The target is an archaeal protein of the glutaredoxin family, whose members typically carry out thiol-disulfide chemistry.

Target sequence: MRFVLYQMETCPFCKHFRRMFFRDVPDGETVMLSGHEDPGWIEYSLDYVPTVIAYDEEGREADRLGAERLVGINRDRWEEWKDRVMKES

The starting binder is a helical minibinder of 88 residues: GGAAEALRRAAALFFGGDEPSEMPLEEMARRLRAFLEDALREYPAEEVRQDFEDMLRDASKYLSPEEVRELRRFIRRLHNEVVRELSQ

Computed backbone of the complex, before any changes:
């Protein structure tokens, strides 16, 4: 399972979450969106940042965890989701 | 007006999604407070404060100086309240 974090540089929720993300997934990848108009919002069907997408070995999306509006991704949601995705792989 | 409008615009510009025009300020404050509680348990208060200052600096490209000041005041009040509560 390959994890990719989609984020924006000046988003406080992204800054907080990426420390948690890389602590738990040190070989994880990240994609930095340049701003609100970045084509990645449409290309990856992103509603909010941060968003983590898990890809299987064939490069297909297996699951995703997106921020909640004005909340971000908290530790409990991240740990529960990550453990579930890793167990199913 | 005021802090509510500035926060709605900032949310759309920096976090994604449409402006939360139907969300009252009290609900936005509750959500942002929840984020601050989570972050301040794990990271130094000065780092969390600086993350929002970095956002506010970038927000000056889109918001008036008055809107930025109101948003900064609102965020700093919440931040300080959570820091105080966690230290008790």

The target's site includes a helical face bearing P12, F13, K15, H16 and R19, flanked by loops that carry T10, D47 to V49, and E68 to V71. Structures and outcomes here all come from computation, so they are plausible estimates rather than measurements.

Each mutant is compared with the working design, the best so far. Replacements always refer to binder residues.

## Mutant 1: Y43H+E47Y

The binder's loop residue Y43 lies against target H16 and R19, and its E47, in helix 3, forms a salt bridge with R19. Replacing both is expected to reduce affinity greatly. H43 hydrogen-bonds to H16, but Y47 merely rests on R19. The lost charge pairing may matter, though neither replacement is tested alone.

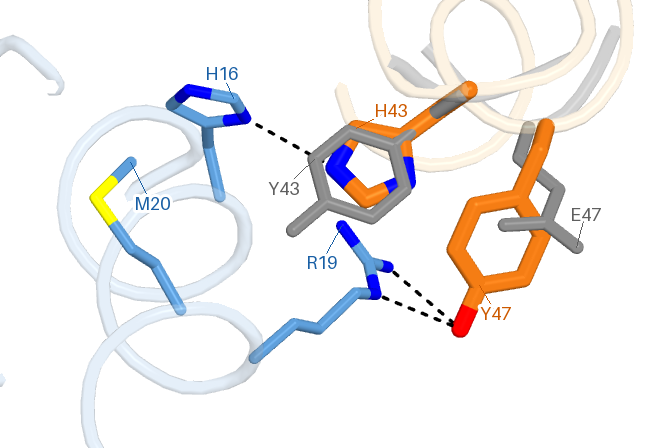
Y43H+E47Y beside target H16, R19 and M20, with old side chains gray, new ones orange and target residues blue. Only one of the repeated predictions is pictured each time, with dashes for its possible hydrogen bonds; a bond that most other predictions lack is treated as absent in the text.

## Mutant 2: L32F

L32, in the binder's helix 2, touches target F13. With phenylalanine here, the design ranks far lower. The new ring still meets F13, so the contacts offer little explanation; its bulk may disturb the binder's own packing.

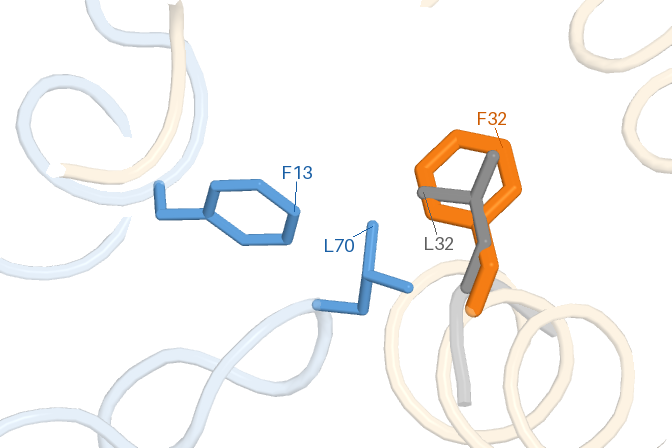
L32F with target F13 and L70.

## Mutant 3: F35L

Also in helix 2, binder F35 nestles against target F13, H16 and V71. By the model, the leucine mutant is much less likely to bind. No reliable placement on the target emerges, suggesting that this patch needs a broad, flat ring.

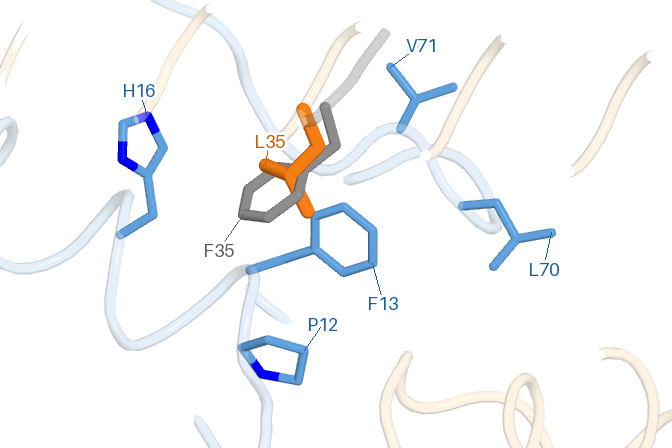
F35L among target F13, H16 and V71.

## Mutant 4: L32T

Binder L32, the neighbor of target F13, now becomes small and polar. The result is far inferior by the score. T32 leaves F13 and only grazes target L70. Since a larger residue also fares badly, leucine's size and shape probably suit this space.

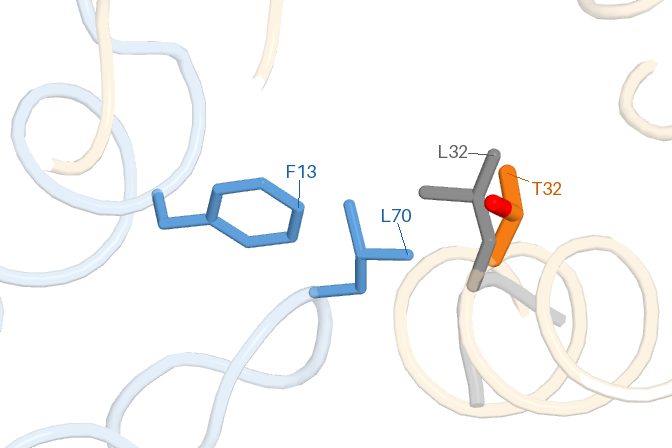
L32T near target F13 and L70.

## Mutant 5: E22N+E47N

Binder E22 sits in a loop with no lasting target contact, while E47 pairs with target R19. Predicted affinity is essentially unchanged. Neither asparagine holds on to the target, although binder D38 gains a hydrogen bond to target H16. The E47 salt bridge thus looks dispensable, and its loss alone is unlikely to explain mutant 1.

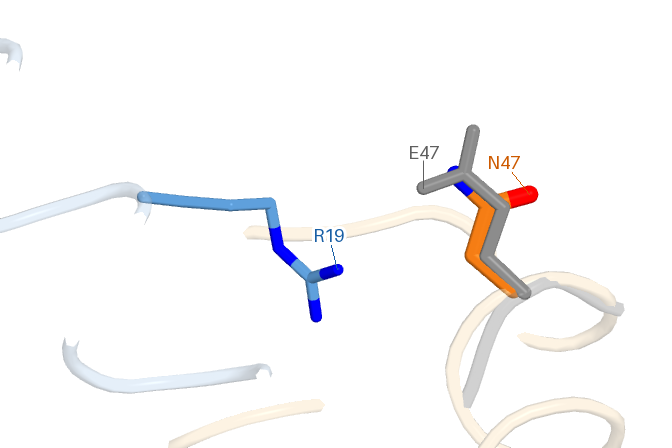
E47N beside target R19.

## Mutant 6: F35Y+D58N

Binder F35 covers target F13, H16 and V71, and D58, in helix 3, just brushes target T10. This mutant ranks about level with the working design and is not kept. Y35 retains F13 and H16 and hydrogen-bonds to the backbone of target P12, while N58 settles on T10. Preserving the ring probably makes tyrosine tolerable.

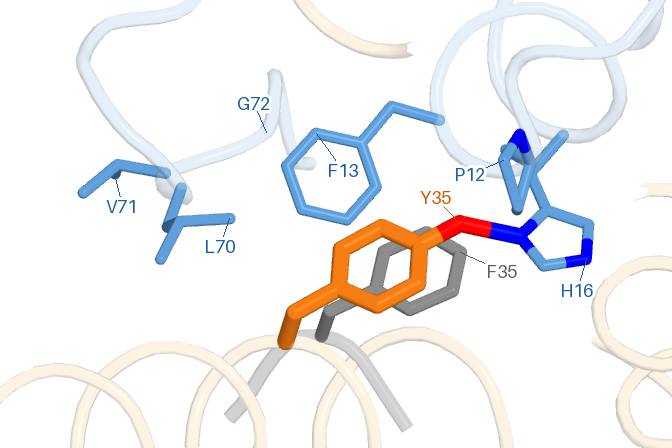
F35Y among target P12, F13, H16 and V71.

## Mutant 7: R31V

From helix 2, binder R31 lies along target L70 and V71 and hydrogen-bonds to the backbone of target R69. The valine mutant is predicted to bind much more weakly. V31 keeps both hydrophobic contacts but cannot make the hydrogen bond, which likely anchors this loop.

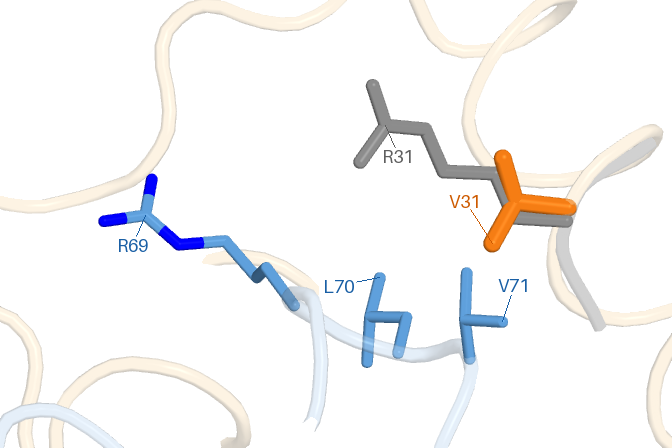
R31V against target R69, L70 and V71.

## Mutant 8: E47Y+D51E

In the binder's helix 3, E47 pairs with target R19 and D51 leans on target K15. A large drop in affinity is expected. Y47 scarcely reaches R19, E51 touches target K15 and H16, and binder F15 loses its backbone hydrogen bond to target V49. The larger side chains may shift the binder, but their effects cannot be separated.

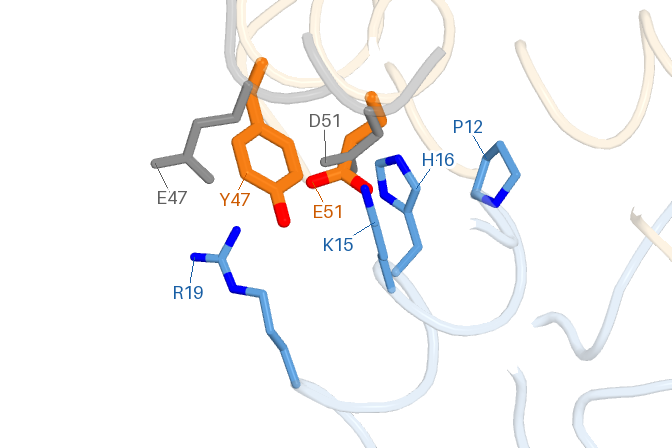
E47Y+D51E near target K15, H16 and R19.

## Mutant 9: R31Y+F35Y

Binder R31 grips the target's R69 to V71 loop, and F35 contacts target F13, H16 and V71. The double tyrosine mutant ranks far lower. Both rings keep the packing, and Y35 bonds to the target's P12 backbone, but the hydrogen bond to R69 disappears. Because F35Y is tolerated in mutant 6, suspicion falls on R31Y.

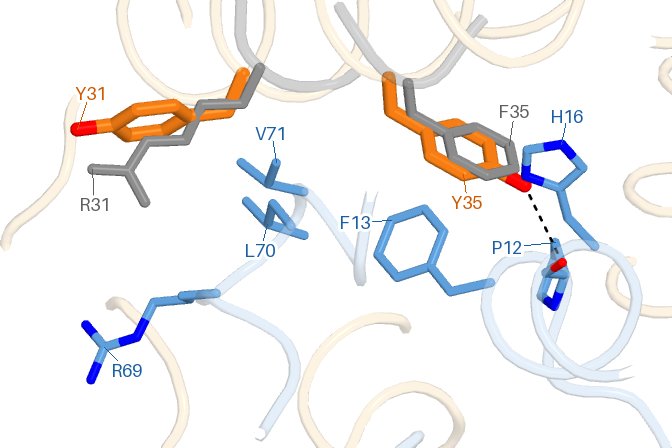
R31Y+F35Y with target P12, F13, H16 and R69 to V71.

## Mutant 10: F52V

Binder F52, in helix 3, rests on target P12. With valine, the model finds binding less likely. V52 makes no consistent target contact, presumably because it is too short to cover the proline ring.

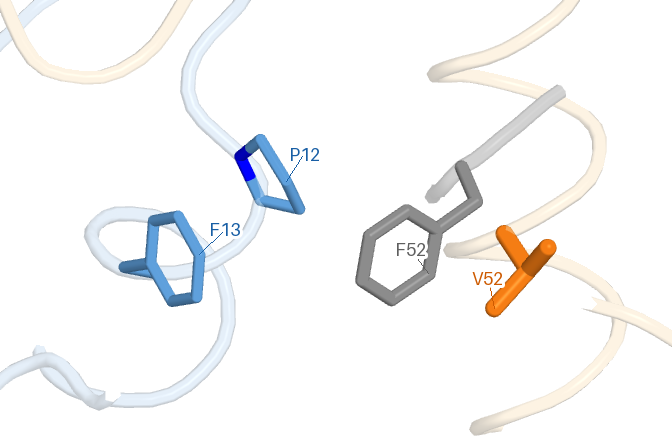
F52V near target P12 and F13.

## Mutant 11: F35T+E47Y

Binder F35 supplies the ring against target F13, H16 and V71, and E47 the charge opposite target R19. This combination is much inferior by the score. The model cannot place the binder with confidence, echoing F35L. Losing the ring may be enough, though E47Y could contribute.

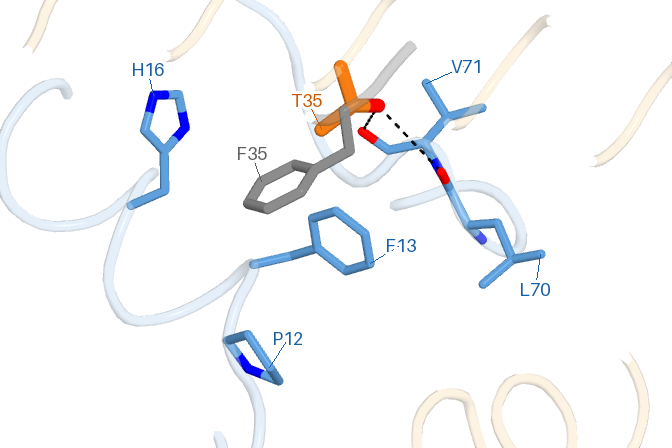
F35T among target F13, H16 and V71.

## Mutant 12: F15Q

In helix 1, binder F15 contacts target C11, F13 and L70, and its backbone hydrogen-bonds to that of target V49. Glutamine is expected to enhance affinity, and this mutant becomes the working design. Q15 keeps the V49 bond, touches target F13, Y48 and R69, and adds hydrogen bonds to the backbone of target E68 and L70. Its amide probably satisfies polar loop atoms that a phenyl ring cannot.

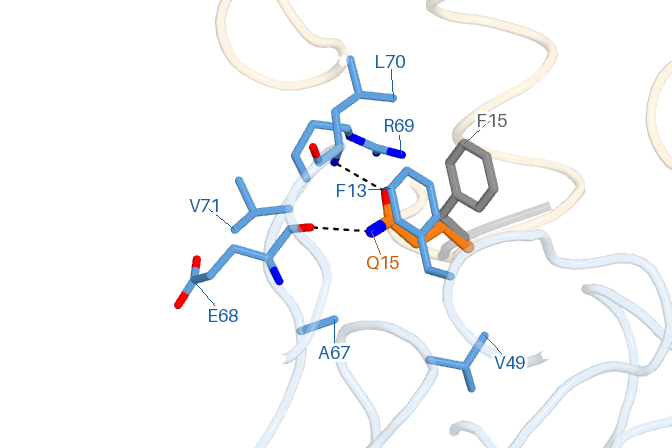
F15Q with target F13, V49 and E68 to L70.

## Mutant 13: F14Y+Y43D

Binder F14, in helix 1, skims target M8, T10, C11 and V49, while Y43 lies on target H16 and R19. The mutant is predicted to bind more tightly, so both replacements join F15Q in the working design. Y14 sits against T10, and D43 hydrogen-bonds to H16 and forms a salt bridge with R19. Binder Q15 also gains a bond to the target's V71 backbone. An acid plausibly suits this basic patch, but neither replacement can claim the gain alone.

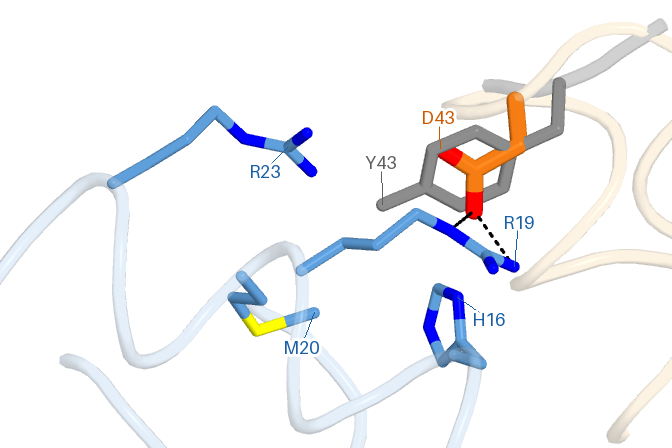
Y43D beside target H16, R19 and R23.

## Mutant 14: R31Y

Binder R31 still bonds to the target's R69 backbone and lies across L70 and V71. Tyrosine, now introduced on its own, ranks lower. Like valine, it preserves the packing and forfeits the hydrogen bond, strengthening the inference that arginine's polar tip matters.

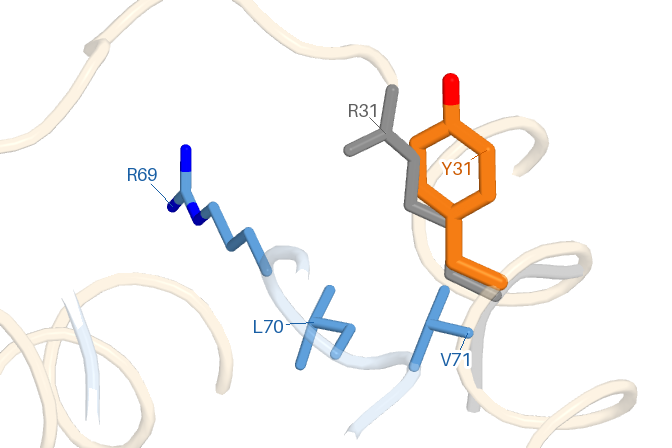
R31Y against target R69, L70 and V71.

## Mutant 15: E42F+D54E

Binder E42, in helix 2, touches target H16 and forms salt bridges with target R23 and R75; D54, in helix 3, pairs with target K15. Predicted affinity hardly moves, and the working design stays. E54 keeps the K15 bridge, while F42 simply lies against R75. New packing, including binder L32 on target F13, may offset the lost charge pairs.

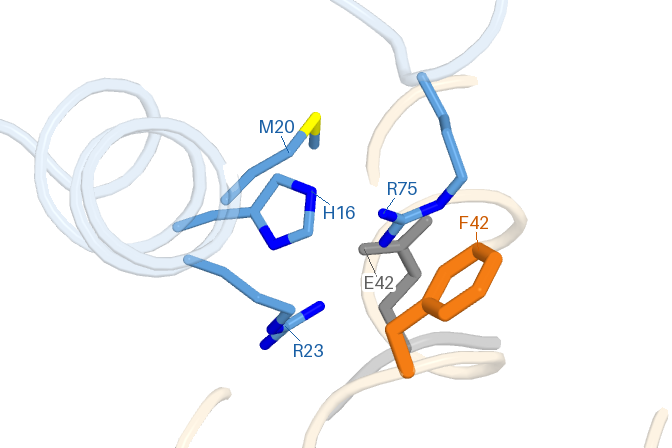
E42F among target H16, R23 and R75.

## Mutant 16: L13Q

The binder's L13, in helix 1, leans on target H36. The glutamine mutant is comparable by the score and is not adopted. Q13 only brushes target M8, H36 and W41. Binder Q15 loses its bonds to target V49 and E68 while other helix 1 residues gain contacts, so these shifts may cancel.

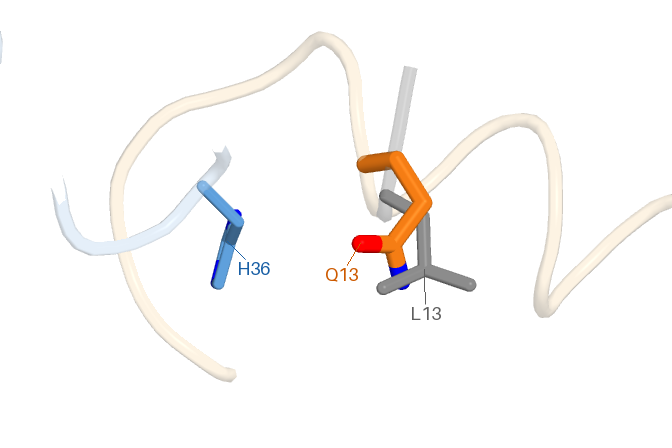
L13Q beside target H36.

## The final design

The best design is mutant 13, which carries F14Y+F15Q+Y43D. It ranks far higher than the starting binder, and its interface is predicted with confidence.

Final sequence: GGAAEALRRAAALYQGGDEPSEMPLEEMARRLRAFLEDALREDPAEEVRQDFEDMLRDASKYLSPEEVRELRRFIRRLHNEVVRELSQ

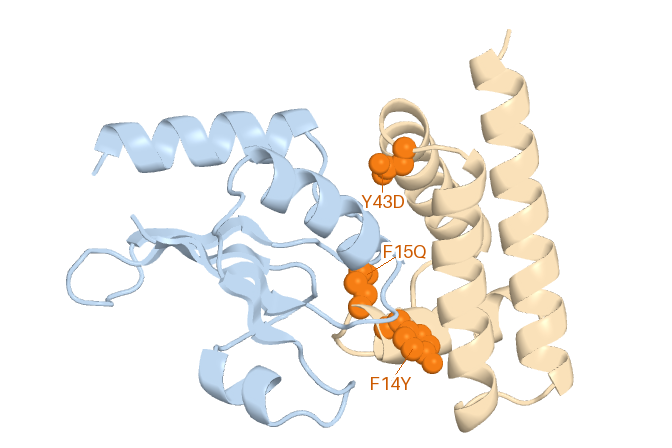
The final complex, with the target pale blue, the binder pale orange and side chains that differ from the start as orange spheres.

## What this target wants

The predictions favor hydrogen-bonding side chains facing the backbone of the target's E68 to V71 loop: glutamine at binder position 15 and arginine at 31. Hydrophobic contact alone appears to be a poorer match at either position.

Around target P12, F13 and H16, they favor well-fitted nonpolar packing, with an aromatic ring at binder position 35, phenylalanine at 52 and leucine at 32. Shrinking any of these, or enlarging 32, is expected to weaken binding.

Aspartate at binder position 43, facing target H16 and R19, is favored together with tyrosine at 14, against target T10. The salt bridges from binder positions 42 and 47 seem more negotiable, as does leucine at 13. Tyrosine at 47 is best avoided: every mutant carrying it ranks far lower, although it is never tested alone.